The target is a DUF2750 domain-containing protein.

Target sequence: MSQESESYYEGCEERYGAFIDAVAESREVWILVNEGGAFLKIYAEEEDFEYLPVWPDSDSAAQYAQGESGLVPHSVALPEFMKRWVEGLTQDKLEVGVWPGEDGSVWVLSPEELKAELTEVLSGF

Starting nanobody, numbered sequentially along the chain: QVQLQESGGGLVQAGGSLRLSCAASGSVIRPFVITWYRQAPGKQREWVATMILFRPPEYASSVEGRFTLSRDNAKNTVYLQMNSLKPEDTAVYYCNLRYLGRDYWGQGTQVTVSS

Nothing was tested at the bench: all structures and effects on binding are computed predictions.

The first trial made R55F in CDR2. The binder's Arg55 had lain against target Glu4, Ser5 and Tyr8, with a salt bridge to Glu4 and a hydrogen bond to Ser5. Predicted binding was essentially unchanged, and the starting design remained the parent. Phe55 kept the packing without the polar bonds, while binder Phe54 gained a backbone hydrogen bond to target Tyr8. The charge seemed dispensable.

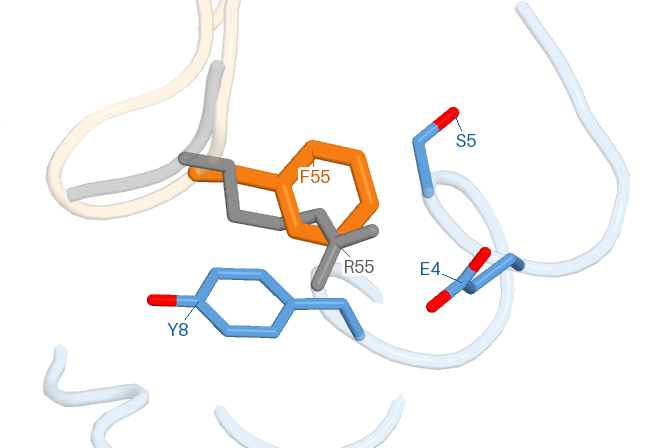
R55F is shown with the old side chain in gray, the new one in orange, and target Glu4, Ser5 and Tyr8 in blue. Here and below, any dashes link polar atoms that lie close in one sampled model; the discussion ignores those that don't recur across predictions.

P31H replaced a CDR1 proline that rested on target Val108. The edit was predicted to strengthen binding and was carried forward. His31 hydrogen-bonded to target Glu95, Glu113 and the backbone of Val108, and lay against Val108 and Leu109. Histidine probably suited this acidic patch because it can donate hydrogen bonds, which proline cannot.

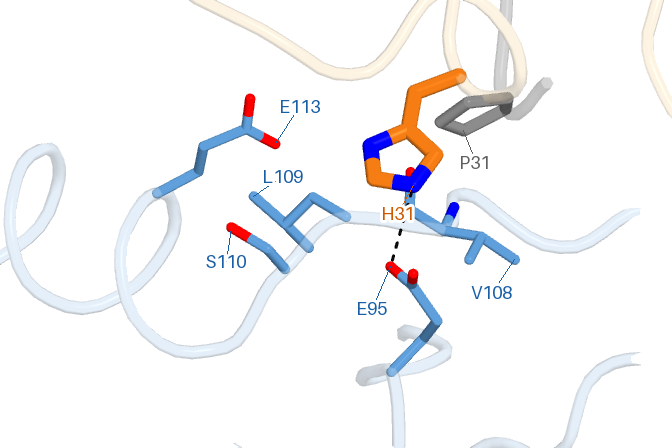
P31H is shown with target Glu95, Val108, Leu109, Ser110 and Glu113.

R30Y in CDR1 was paired with E58L in CDR2. Arg30 had contacted target Phe49 and formed a salt bridge with Glu95, while Glu58 had hydrogen-bonded to target Ser2 and Ser5. The predicted effect was strongly negative, and both edits were dropped. Tyr30 still touched Phe49 and hydrogen-bonded to Glu95, but without the charge pairing, and Leu58 only grazed the target's N-terminus. Either loss could have mattered.

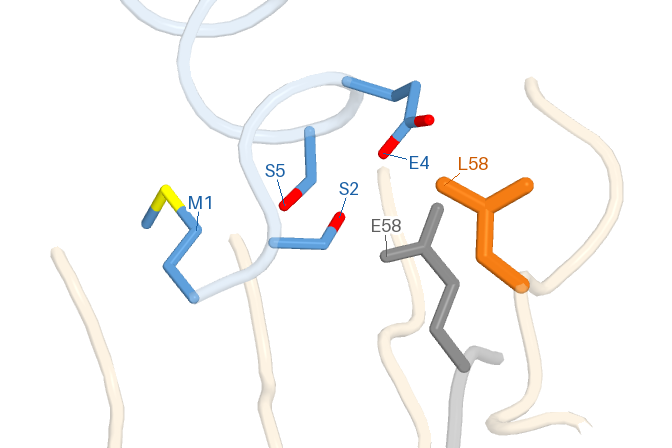
E58L is shown with target Met1, Ser2, Glu4 and Ser5.

The next trial combined G26L in CDR1 with L53W in CDR2. Gly26 had been at the fringe of target Glu113, and Leu53 had sat against target Glu47, Phe49 and Val108. Predicted binding was greatly reduced, and the parent stayed. The variant could not be placed reliably on the target. Tryptophan may have been too bulky, though the edits were not separated.

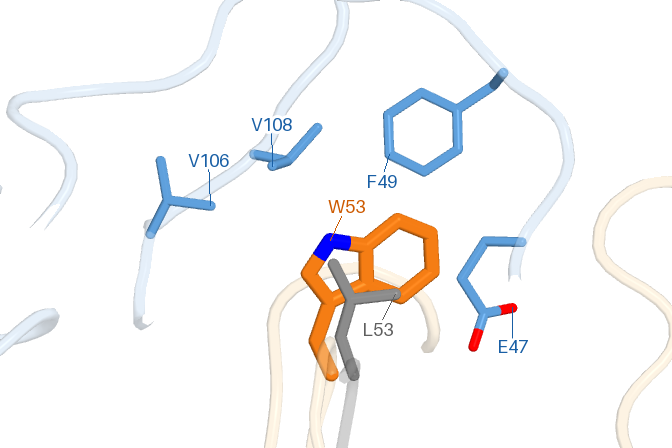
L53W is shown with target Glu47, Phe49, Val106 and Val108.

E58N changed only the glutamate that hydrogen-bonded to target Ser2 and Ser5. It was predicted to weaken binding and was discarded. Asn58 bonded to Ser5 alone; binder Ile52 also lost target Met1, and binder Arg55 lost its bond to Ser5. As with leucine, the shorter, neutral side chain apparently could not hold Ser2.

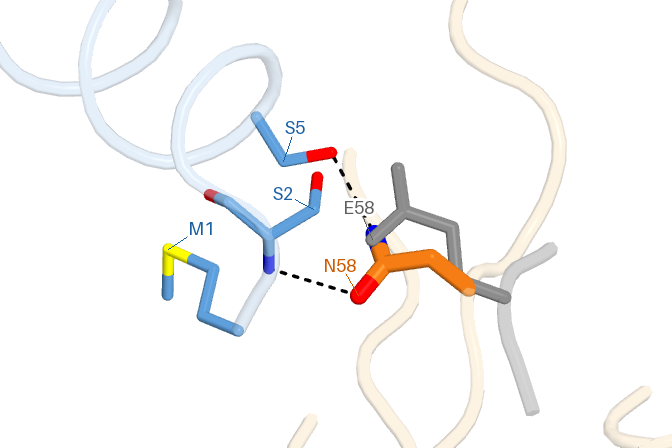
E58N is shown with target Met1, Ser2 and Ser5.

S27H altered a CDR1 serine that, in the parent, only brushed target Glu113. Predicted binding stayed about the same, so the edit was not kept. His27 formed a hydrogen bond to Glu113, perhaps worth little because binder His31 already engaged that carboxylate.

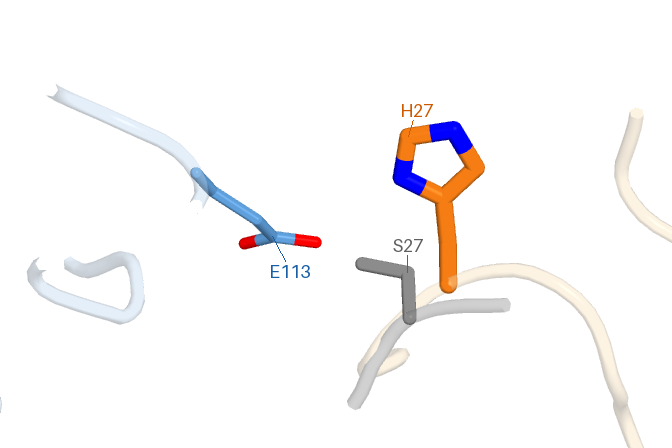
S27H is shown with target Glu113.

In CDR2, T50Q replaced a threonine in marginal contact with target Met1. The predicted effect was negative, and threonine was retained. Gln50 made fuller contact with Met1, so the contacts alone did not explain the decline.

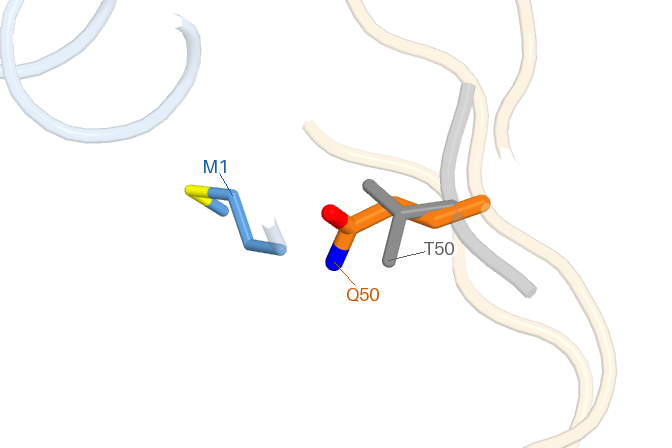
T50Q is shown with target Met1.

H31P restored the original proline, alongside R98Y in CDR3. His31 had bonded to target Glu95, Glu113 and the Val108 backbone, whereas Arg98 had only skimmed target Tyr9. Together the edits were predicted to weaken binding sharply, and neither was kept. No dependable binding mode emerged. Losing the histidine's bonds probably hurt, but the starting design had docked with proline there, so R98Y may have contributed too.

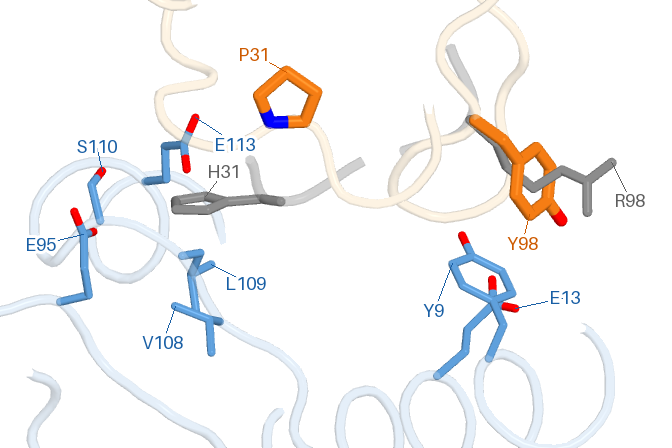
H31P and R98Y are shown with target Tyr9, Glu13, Glu95, Val108 and Glu113.

T50R returned to the threonine at the edge of target Met1. Predicted binding was reduced, leaving the parent in place. Arg50 lay against Met1, while binder Ile52 lost its own contact there. Since glutamine had also fared worse, this position may be a poor fit for long polar side chains.

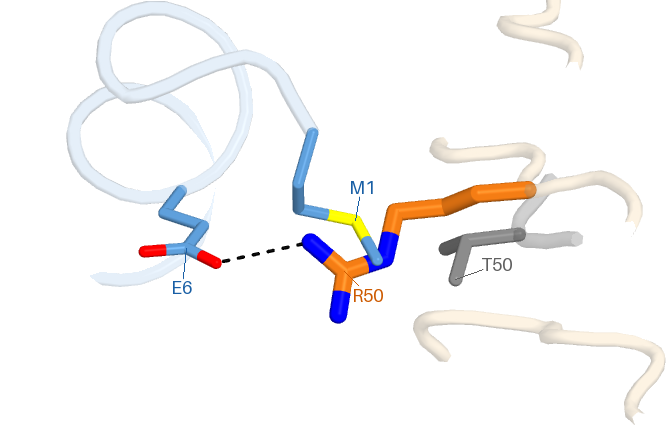
T50R is shown with target Met1 and Glu6.

S27H was then combined with F54I in CDR2. Ser27 had been at the margin of target Glu113, and Phe54 had nestled among target Ala44, Glu47, Phe49 and Val106. The predicted effect was heavily negative, and the pair was dropped. The variant's position on the target was uncertain. Because S27H alone had been neutral, F54I was the likely cause: a smaller, branched side chain probably could not fill the ring's space.

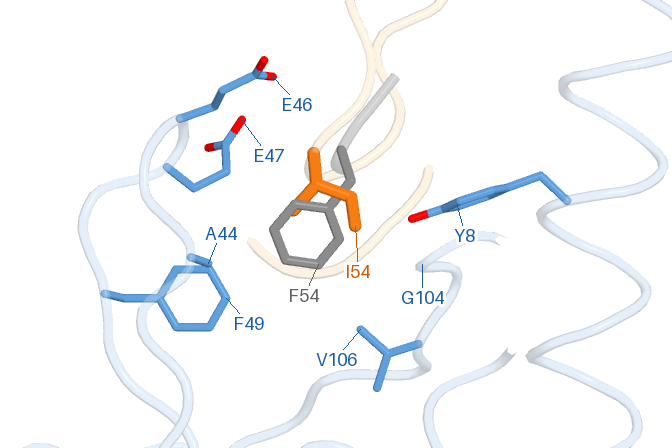
F54I is shown with target Tyr8, Ala44, Glu47, Phe49 and Val106.

Another trial joined H31L with I52E in CDR2. His31 had hydrogen-bonded to target Glu95 and Glu113, and Ile52 had rested on target Met1, Ser5 and Tyr8. Predicted binding was much reduced, and the parent was unchanged. No convincing complex was modelled. Leucine's side chain cannot hydrogen-bond, and glutamate brought charge to a largely nonpolar contact, so either edit could have been responsible.

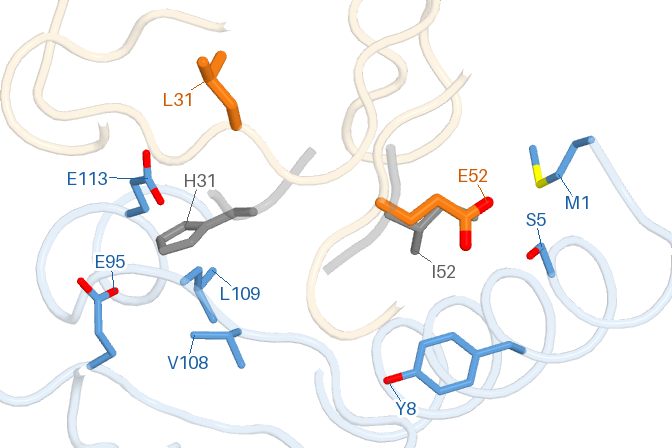
H31L and I52E are laid onto the earlier design's pose, with target Met1, Ser5, Tyr8, Glu95 and Glu113.

In CDR3, L100P replaced a leucine lying against target Tyr16 and Trp107. This was predicted to strengthen binding greatly, and the variant became the parent. Pro100 kept both aromatic partners and added target Glu13. Binder Val33 also reached Trp107, and binder Arg102 formed a salt bridge with target Glu117. Proline fits well against aromatic rings and may have stiffened the loop in a favorable shape.

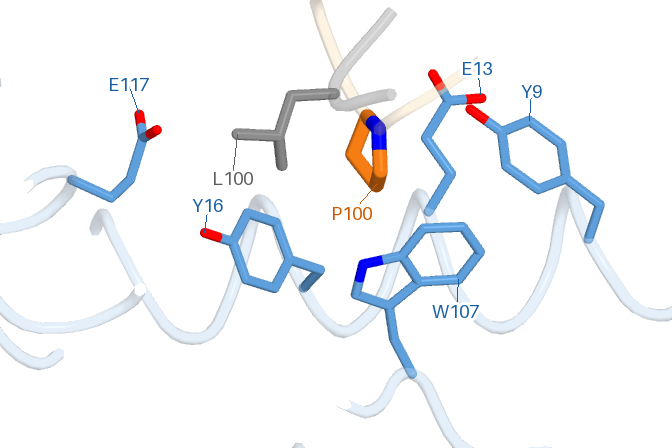
L100P is shown with target Tyr9, Glu13, Tyr16, Trp107 and Glu117.

L53F changed the leucine set against target Glu47, Phe49 and Val108. The predicted effect was strongly negative, so leucine stayed. Phe53 kept Glu47 and Phe49 and made a backbone hydrogen bond to target Tyr8, but lost Val108. Taken with the tryptophan variant, this suggested too little room for an aromatic ring.

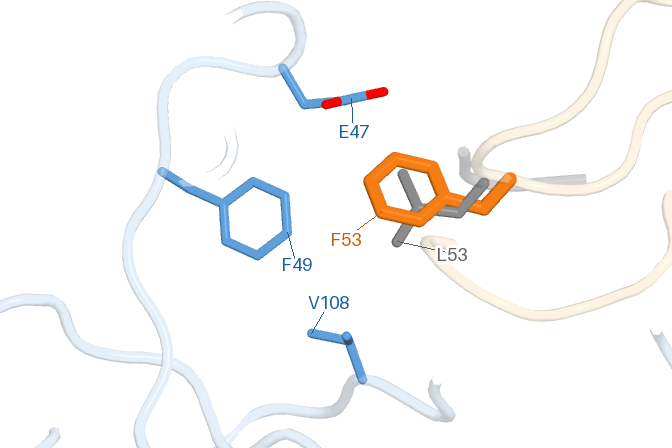
L53F is shown with target Glu47, Phe49 and Val108.

F32D in CDR1 came with R55K. Phe32 had lightly touched target Trp107, while Arg55 had bonded to target Glu4 and Ser5 and leaned on Tyr8. The pair was predicted to weaken binding severely and was set aside. Asp32 remained marginal, Lys55 lost Glu4 and the bond to Ser5, and binder His31 lost its bonds to target Glu95 and Glu113. Since R55F had shed the same polar bonds harmlessly, the aspartate may have unsettled CDR1, but neither edit was tried alone.

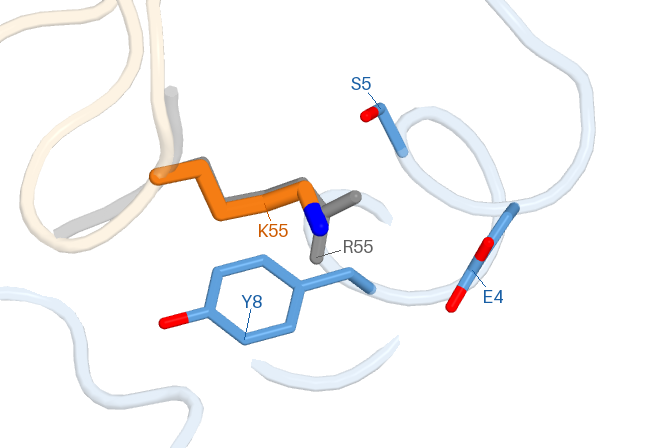
R55K is shown with target Glu4, Ser5 and Tyr8.

P57I in CDR2 was tried with Y99G in CDR3. Pro57 had made no lasting target contact, and Tyr99 had lain against target Trp107. Predicted binding was improved, and both edits entered the parent. Ile57 also stayed clear of the target, while Gly99 formed a backbone hydrogen bond to target Tyr9. Glycine may have let the loop settle closer, though an indirect effect of Ile57 was equally possible.

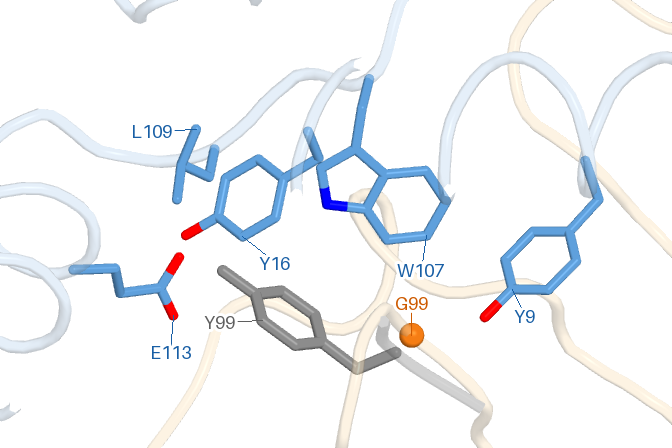
Y99G is shown with target Tyr9, Tyr16, Trp107, Leu109 and Glu113.

V28P in CDR1 was combined with I52M. Val28 had grazed target Glu113, and Ile52 had contacted target Met1, Ser5 and Tyr8. The predicted effect was positive, and both were kept. Pro28 remained peripheral, while Met52 held the old contacts and added target Tyr9. Binder Phe54 regained target Val108, although binder Leu53 lost a backbone bond to Tyr8. Methionine's reach or proline's rigidity could have helped.

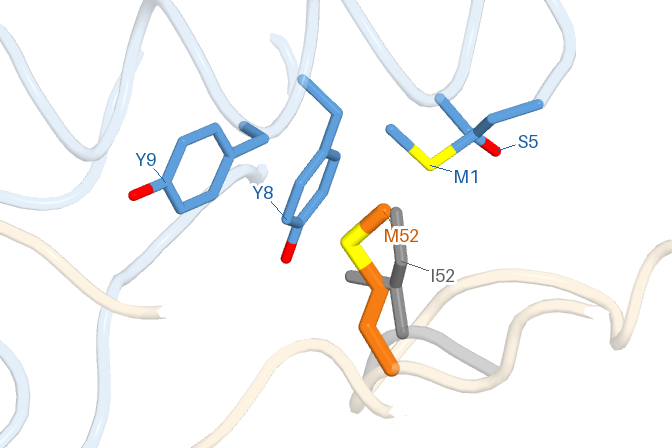
I52M is shown with target Met1, Ser5, Tyr8 and Tyr9.

This last design was the best overall. It carried V28P, P31H, I52M, P57I, Y99G and L100P, had a confidently modelled interface, and was predicted to bind far better than the start.

Final sequence: QVQLQESGGGLVQAGGSLRLSCAASGSPIRHFVITWYRQAPGKQREWVATMMLFRPIEYASSVEGRFTLSRDNAKNTVYLQMNSLKPEDTAVYYCNLRGPGRDYWGQGTQVTVSS

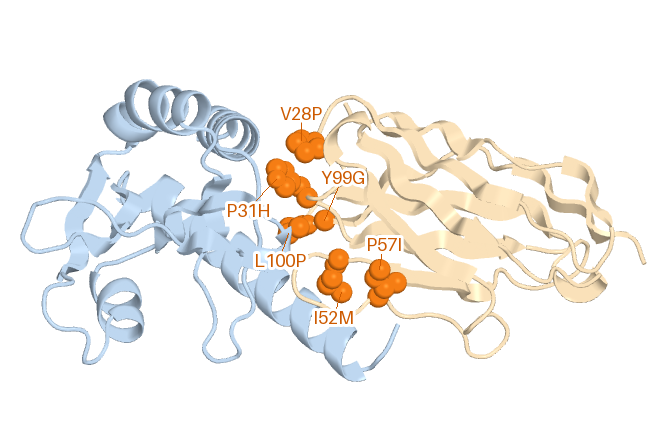
The whole final complex is shown with the target in pale blue, the binder in pale orange, and side chains that differ from the start as orange spheres.

For this target, the predictions favored close nonpolar packing flanked by well-placed polar bonds. In CDR1, they favored histidine at binder position 31, bonding to target Glu95 and Glu113, with Arg30 retained beside Glu95. In CDR2, the best design had a flexible nonpolar Met52 across target Tyr8 and Tyr9, a leucine at 53 against Phe49, an aromatic ring at 54 among Ala44, Phe49 and Val106, and a glutamate at 58 reaching Ser2 and Ser5. In CDR3, proline at 100 suited target Tyr16 and Trp107, and glycine at 99 was favored together with Ile57. Positions 27 and 55 each tolerated a substitution.

The predictions argued against long polar side chains at 50, aromatic rings at 53, a smaller branched residue at 54, and shorter neutral ones at 58. Acidic residues at 32 and 52 were also suspect against this glutamate-rich target, although both were tried only alongside other edits.